A phenylalanine on a helix of this bacterial polyketide cyclase sits at the heart of the binding site, where all three CDR loops of the starting nanobody meet it. The structures described here are computed, and every outcome reflects a prediction about the interface rather than a measured affinity.

Target sequence: MAVANIKVTLNCPIEKVWDKVTDLRDFGWRSDIKDIKIIDDKNFVEITKDGIETNFKVIECTKHQCWSFEIENANIKGTWIGKFYSNGDKTTLDFTENIISKKFIFKPFVGLYLRNQQKLYFKDLKEVLNCEEASHVQVL

Starting nanobody: EVQLVESGGGLVQPGRSLTLSCAASGFTSSPNNMGWYRQAPGKQRELVAAILSGSTDYADSVKGRFTISRDNAKNSIYLQMNSLRPEDTALYYCAAVDLGNNYAYWGQGTQVTVSS

Modelled complex:
Amino acid sequence: MAVANIKVTLNCPIEKVWDKVTDLRDFGWRSDIKDIKIIDDKNFVEITKDGIETNFKVIECTKHQCWSFEIENANIKGTWIGKFYSNGDKTTLDFTENIISKKFIFKPFVGLYLRNQQKLYFKDLKEVLNCEEASHVQVL
Amino acid sequence: EVQLVESGGGLVQPGRSLTLSCAASGFTSSPNNMGWYRQAPGKQRELVAAILSGSTDYADSVKGRFTISRDNAKNSIYLQMNSLRPEDTALYYCAAVDLGNNYAYWGQGTQVTVSS
Repeated sequence: MAVANIKVTLNCPIEKVWDKVTDLRDFGWRSDIKDIKIIDDKNFVEITKDGIETNFKVIECTKHQCWSFEIENANIKGTWIGKFYSNGDKTTLDFTENIISKKFIFKPFVGLYLRNQQKLYFKDLKEVLNCEEASHVQVL
Repeated sequence: EVQLVESGGGLVQPGRSLTLSCAASGFTSSPNNMGWYRQAPGKQRELVAAILSGSTDYADSVKGRFTISRDNAKNSIYLQMNSLRPEDTALYYCAAVDLGNNYAYWGQGTQVTVSS
């Protein structure tokens, strides 16, 4: 099992950040995503431009506080926990992933892929929100 | 036909250096996920080094001594092995990993033997 955490503070109000992050129908800002298929109120599938399909099952959705899910695809299973904190005009996003690679021999490539995907996610998020990053801490 | 061909293995003394090469051919497009694995007698195959889009990862036992690199024009990866130890003795395999299909292509391997 691998645990990864990233904590980013953006110069954007929490309402703007939360609405963008949690709107599954508005994924065009994500440069690596081809489609998001909504199955029901707790289940959706992300499909990357590389064709990787990942199943998400919502564990918790508490507005402006927490959004978390179980995740699974052909290569991994685990949990994703997103915590959101407001401080005036700024928002801190505190994302934690607990990941098990299904094939041990591929574990290093899964890790590299997830790291690159995280970098791309926050790059795209800052761009669409048109806001600056105040701080950035990543633990892998 | 997809092929990965390793070269550069051999017998070397402890403390010396060796460079492995792996040439990839037969792919429709250049593989992004490539790396080196090794297998010593009686042991499971283990990661040595992996490369994806310039990002790298290494086994703890080789960090600081081994360096993976990539030449996209030649569809090749390399492993620079410095400060070799007897424990590095193994059959070294090149791999190209297709995460979308959960599959890997393997070379035949090149033997590295570190001995006095």

Numbering runs sequentially along each chain, without an antibody scheme. That phenylalanine is the target's F109, part of a hydrophobic patch with I105, F106, P108, L112 and Y113. Polar target residues flank it, with N75 and K103 near the binder's CDR3 and R115, N116 and K119 near CDR2. Each round makes substitutions in the best binder so far, called the reference.

## Round 1: D57I and V97E

The binder's D57, in CDR2, rests against target L112, while V97 in CDR3 touches F106 and F109. With both substituted, predicted affinity decreases, and the starting design remains the reference. The variant has no reliable placement, but burying a charged glutamate against two aromatic rings is a likely cost.

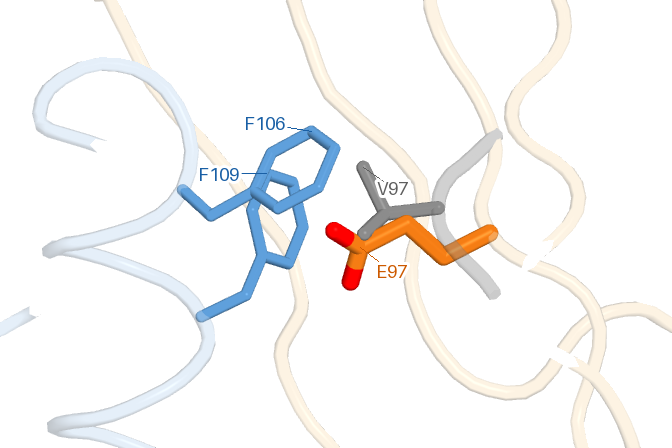
V97E overlaid on the earlier pose, with the old side chain in gray, the new one in orange and target F106 and F109 in blue. Throughout, dashed lines are the polar contacts of just the one model drawn; some don't hold up in repeat predictions, and the text doesn't count them.

## Round 2: M34F, S55L, V97L and L99Q

Binder M34 grazes target F109, S55 hydrogen bonds to N116, and V97 meets F106 and F109. L99, in CDR3, lies against target F109 and Y113 while its backbone bonds to N75. The modelled interface deteriorates sharply, leaving the binding mode uncertain. Polar glutamine may suit the aromatic patch poorly, though any of the four changes could contribute.

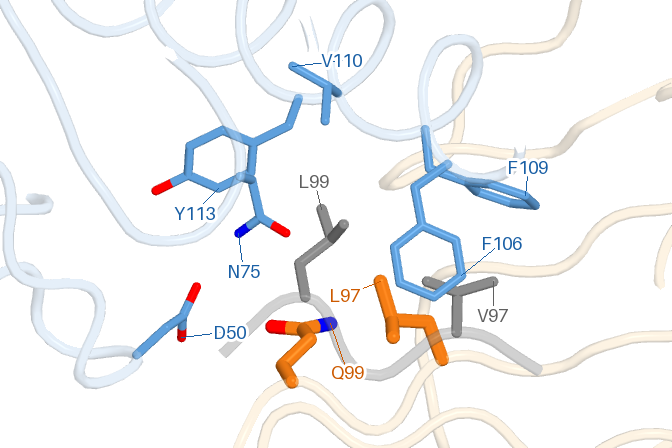
L99Q and V97L overlaid on the earlier pose, with target D50, N75, F106, F109, V110 and Y113.

## Round 3: T56Q, V97W, L99Y and Y103I

Large aromatics replace the binder's V97 and L99, both neighbors of target F109. Of the other two binder residues, T56 skims target L112 and R115, and Y103 skims F106. Predicted affinity decreases greatly. No dependable pose emerges, perhaps because tryptophan needs much more room than valine leaves.

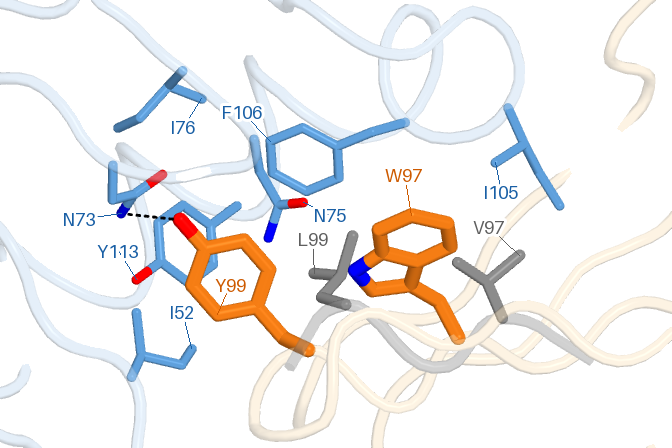
L99Y and V97W among target residues including N75, I105, F106 and Y113.

## Round 4: N33D and A104T

In the reference, N33 of CDR1 leans on target F109 and A104 of CDR3 on F106. These substitutions bring a large decrease in predicted affinity, and the new contacts cannot be assigned. Both add polarity beside a phenyl ring, and the aspartate's charge may be especially costly to remove from water.

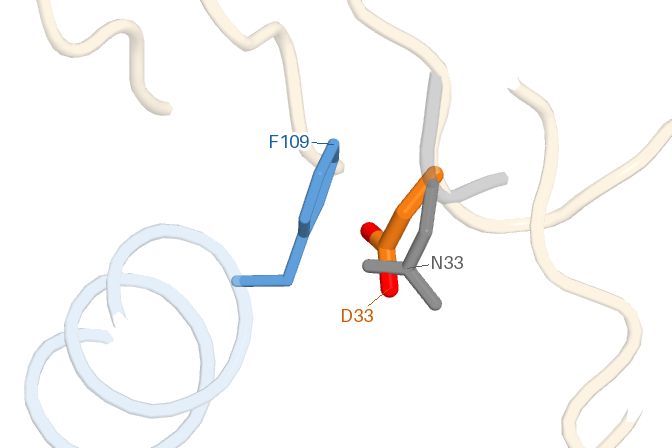
N33D overlaid on the earlier pose beside target F109.

## Round 5: L99S and A104V

Both changes fall in CDR3, where L99 covers target F109 and Y113 and A104 touches F106. The modelled interface deteriorates severely, with no trustworthy arrangement of the chains. Serine probably leaves much of the leucine's hydrophobic footprint uncovered, although this round cannot separate its effect from the valine's.

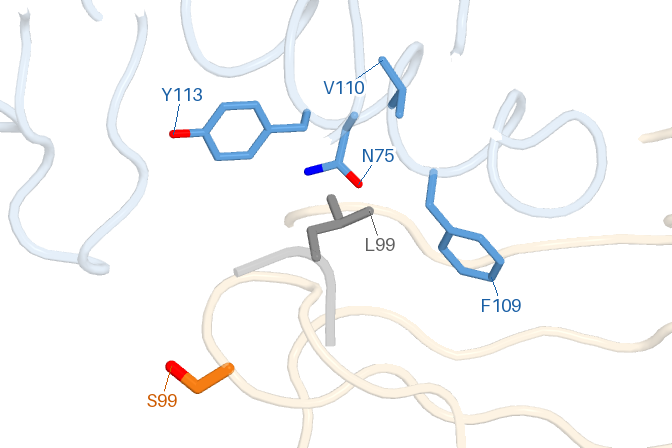
L99S overlaid on the earlier pose, with target N75, F109, V110 and Y113.

## Round 6: T56L and Y103V

These binder positions are peripheral: T56 brushes target L112 and R115, and Y103 brushes F106. Predicted affinity decreases.

L56 gains a backbone hydrogen bond to target R115, and V103 stays marginal. Elsewhere, binder Y37 picks up target F104, V97 picks up I105, and L99 trades F109 for F106. The binder's N102 loses its hydrogen bonds to target A74 and K103, suggesting that a shift in CDR3 outweighs the gains.

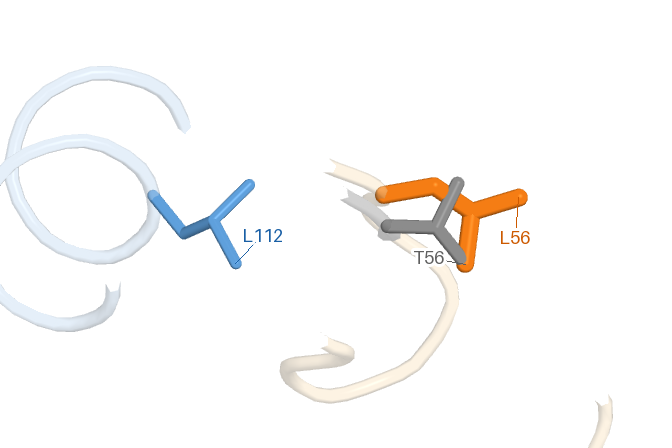
T56L beside target L112.

## Round 7: M34L and Y103L

Leucine replaces two binder residues with only faint contacts, M34 to target F109 and Y103 to F106. The modelled interface deteriorates.

Both leucines keep those faint contacts, and the same new packing on target F104, I105 and F106 appears as in round 6. However, binder L99 leaves target F109 and Y113, and N102 loses its bond to the A74 backbone. The cost again seems to come indirectly, through the seating of CDR3.

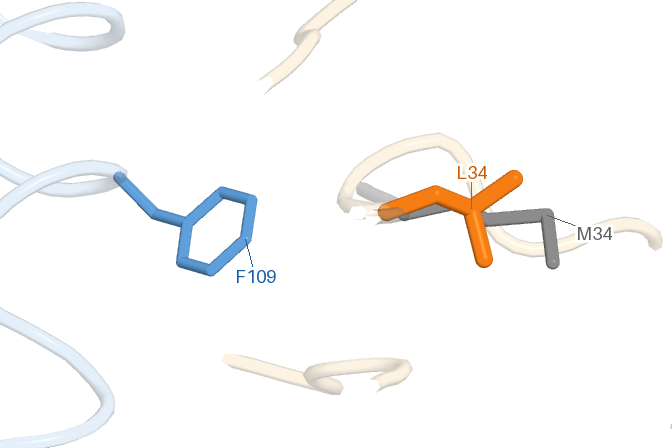
M34L beside target F109.

## Round 8: N33W, M34I, A50M and V97I

Binder N33, A50 and V97 surround target F109, with M34 at the fringe. The result is a steep decrease in predicted affinity. Without a reliable pose the cause is uncertain, but enlarging three side chains around one ring probably crowds its space.

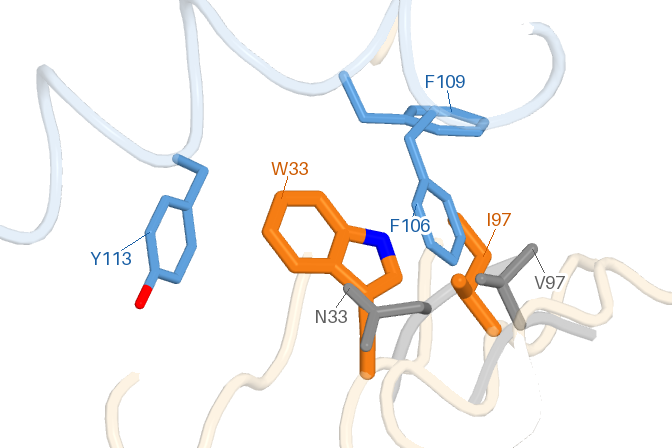
V97I and N33W with target F106, F109 and Y113.

## Round 9: G54E and S55F

In CDR2, G54 has no lasting contact and S55 hydrogen bonds to target N116. Predicted affinity increases, and this variant becomes the reference.

E54 forms a salt bridge with target K119, while F55 gives up the hydrogen bond to lie across R115, N116 and K119. Arginine and lysine have long carbon stems that can support a ring, so either substitution could be helping. In CDR3, L99 also exchanges target F109 for I52.

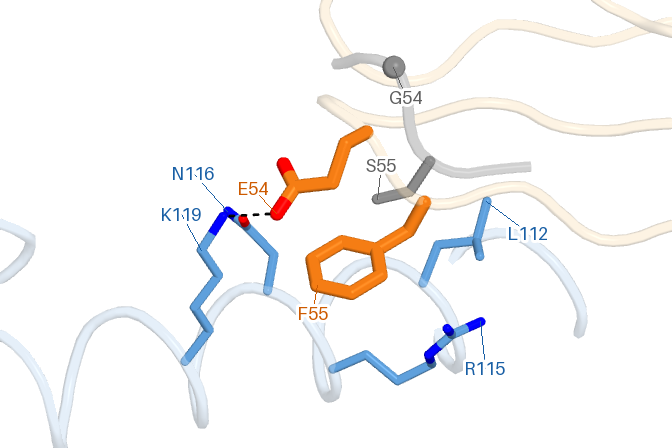
S55F and G54E with target L112, R115, N116 and K119.

## Round 10: N33V and L99Y

Binder N33 touches target F109, and L99 now sits against I52, N75 and Y113. Compared with the new reference, the modelled interface deteriorates markedly.

V33 keeps the contact with target F109. Y99 still reaches I52 and Y113 but lacks the backbone bond to N75, and the framework's Y37 stops packing against target I105. Accommodating the tyrosine hydroxyl may displace the binder, though the valine could share the blame.

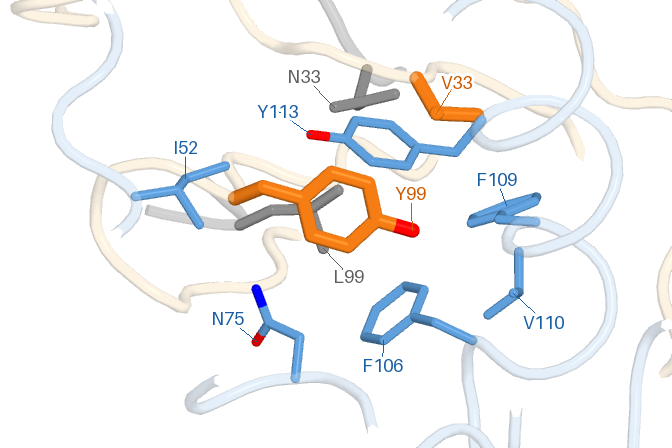
L99Y and N33V with target I52, N75, F106, F109, V110 and Y113.

## Round 11: M34I and N102I

The binder's M34 only skims target F109, whereas N102 contacts A74 and hydrogen bonds to K103. Predicted affinity decreases sharply, and the variant cannot be placed with confidence. Isoleucine has no side-chain hydrogen bonding to offer, which may matter at this polar edge.

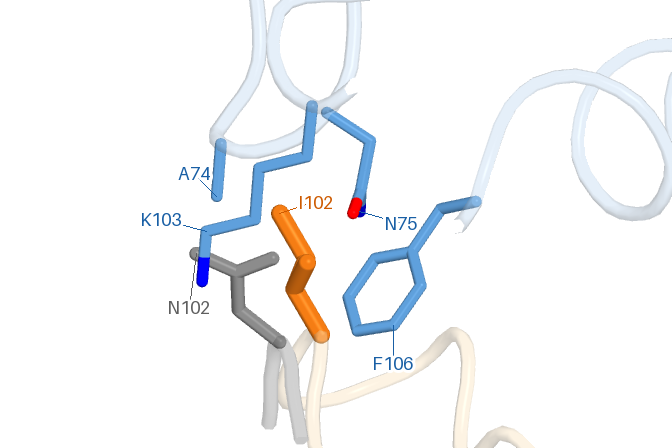
N102I overlaid on the earlier pose, with target A74, N75, K103 and F106.

## Round 12: D57V and L99H

Binder D57 lies against target L112, and L99 against I52, N75 and Y113. A large deterioration of the modelled interface follows, with the pose unresolved. Histidine may be too polar for position 99, but the loss of the aspartate could also contribute.

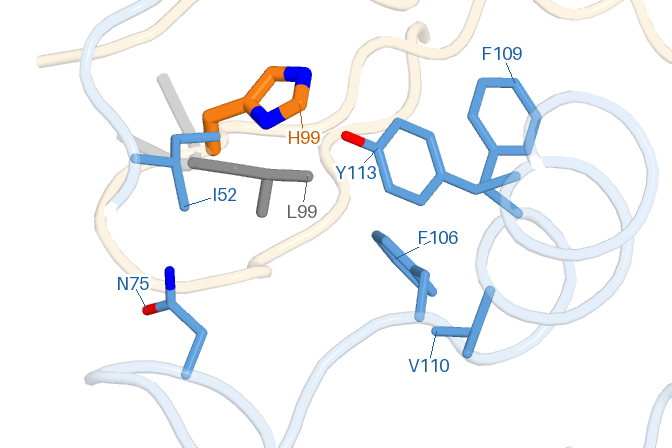
L99H with target I52, N75, F106, F109, V110 and Y113.

## Round 13: M34I, A50Y, D57A and N102S

This set spans all three loops. Binder A50 and, more faintly, M34 touch target F109, while D57 meets L112 and N102 engages A74 and K103. Predicted affinity decreases by a wide margin. There are no dependable contacts to inspect, but tyrosine in an alanine's space could plausibly obstruct target F109.

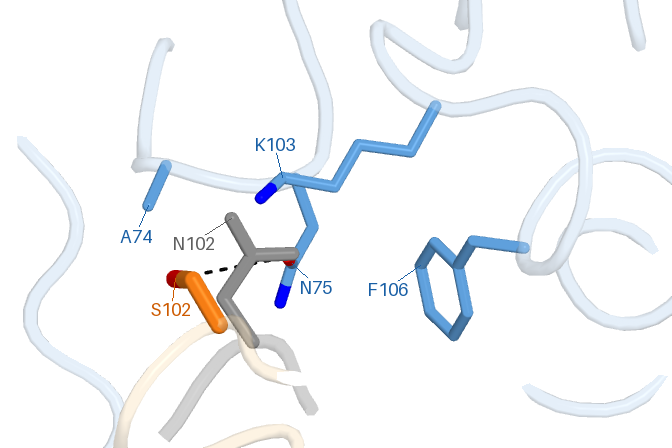
N102S with target A74, N75, K103 and F106.

## Round 14: S53A, L99F, G100A and N102T

Binder S53 lightly touches target N116, and G100 the stretch from D50 to I52. L99 rests on target I52, N75 and Y113, and N102 bonds to K103. The modelled interface improves, so all four substitutions enter the reference.

F99 keeps the backbone bond to target N75 and spreads across F106, F109, V110 and Y113. T102 hydrogen bonds to N75 instead of K103, and both alanines remain peripheral. A nonpolar ring filling out the aromatic cluster is the likeliest explanation, although no variant tests it alone.

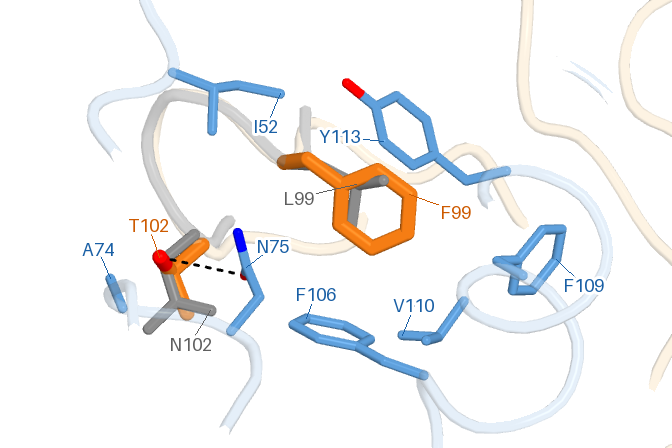
L99F and N102T with target I52, A74, N75, F106, F109, V110 and Y113.

## Round 15: N32D and A104V

N32 in CDR1 makes no persistent contact, and A104 in CDR3 touches target F106. Predicted affinity increases, and both changes are carried forward.

V104 stays on target F106, while D32 still has no stable partner. Nearby, binder N33 gains a hydrogen bond to the target's F109 backbone, and T102 now meets F106. Valine may fit more snugly, or aspartate may reposition CDR1. The result also hints that L99S was the main problem in round 5, although the reference has since changed.

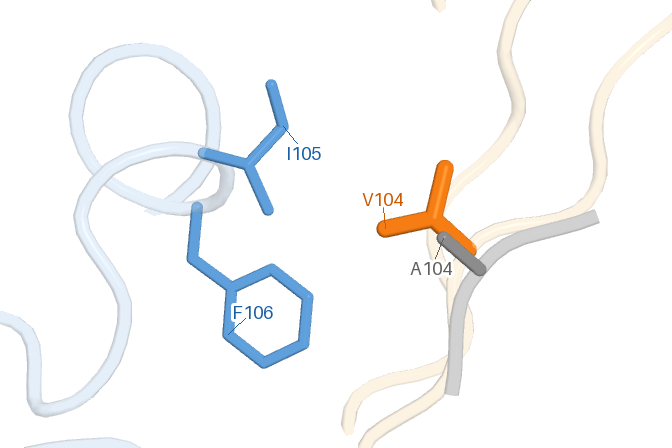
A104V with target I105 and F106.

## Round 16: N33F, A100H, T102W and Y103K

Binder N33 holds target F109, and T102 links N75 and F106. A100 just reaches target D50 and I52, as Y103 does F106. The modelled interface deteriorates greatly, and no convincing pose remains. Bulky rings at 33 and 102 probably crowd the site while disrupting the existing hydrogen bonds.

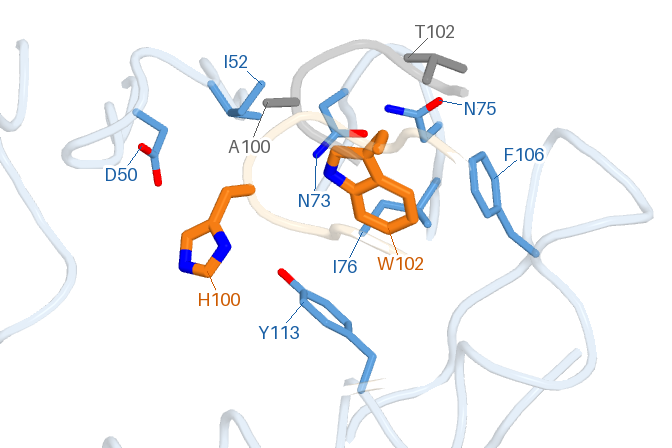
T102W and A100H among target residues including D50, I52, N75, F106 and Y113.

## Round 17: N33G, F55Y, Y103K and V104A

Binder N33 bonds to target F109, and F55 covers R115, N116 and K119. V104 presses on target F106, which Y103 grazes. Predicted affinity is essentially unchanged, and the reference stays.

G33 hardly reaches target F109, Y55 covers L112, R115 and N116, A104 meets I105 and F106, and K103 stays peripheral. Binder T102 swaps its bond to target N75 for contact with A74, L52 leaves N116, and D32 approaches the like-charged D50. These contacts do not explain why the outcome is level.

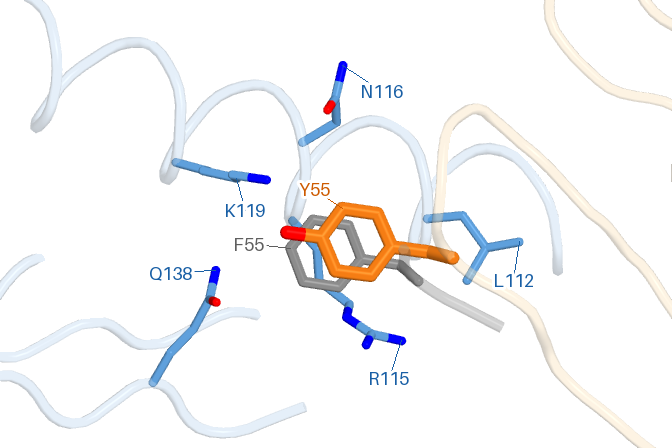
F55Y with target L112, R115, N116, K119 and Q138.

## The resulting design

The best design comes from round 15 and carries N32D, S53A, G54E, S55F, L99F, G100A, N102T and A104V. Its interface is modelled with confidence, and its predicted affinity is far above that of the start.

Final nanobody: EVQLVESGGGLVQPGRSLTLSCAASGFTSSPDNMGWYRQAPGKQRELVAAILAEFTDYADSVKGRFTISRDNAKNSIYLQMNSLRPEDTALYYCAAVDFANTYVYWGQGTQVTVSS

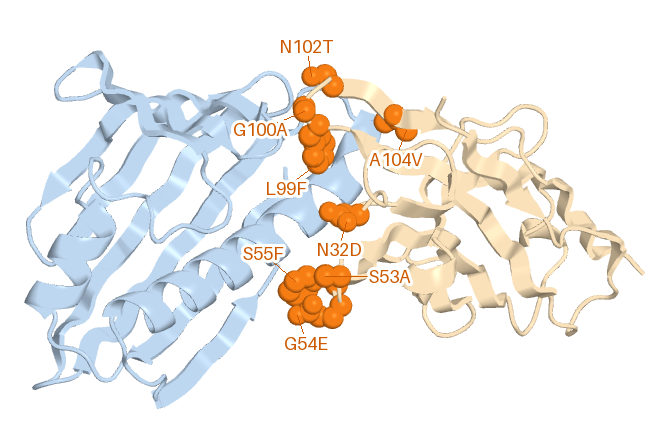
The final complex, with the target in pale blue, the binder in pale orange and side chains that differ from the start as orange spheres.

## What this target wants

The predictions favor a close, mostly hydrophobic fit around target F106 and F109. Compact binder residues at 33, 50 and 97 leave room for those rings, phenylalanine at 99 extends the packing to V110 and Y113, and a small nonpolar residue suits 104. The binder's Y37, L47, L52 and W106, never substituted here, cover the rest of the patch.

At the edges, the predictions favor glutamate at binder position 54 facing target K119, an aromatic ring at 55 over R115 and N116, and threonine or asparagine at 102 to hydrogen bond with N75 or K103.

They disfavor designs with charge or bulk at binder positions 33 and 97, large side chains at 50, polar groups at 99 (even a tyrosine hydroxyl), or large hydrophobic residues at 102. Because every round combines substitutions, these preferences are inferred from patterns across variants.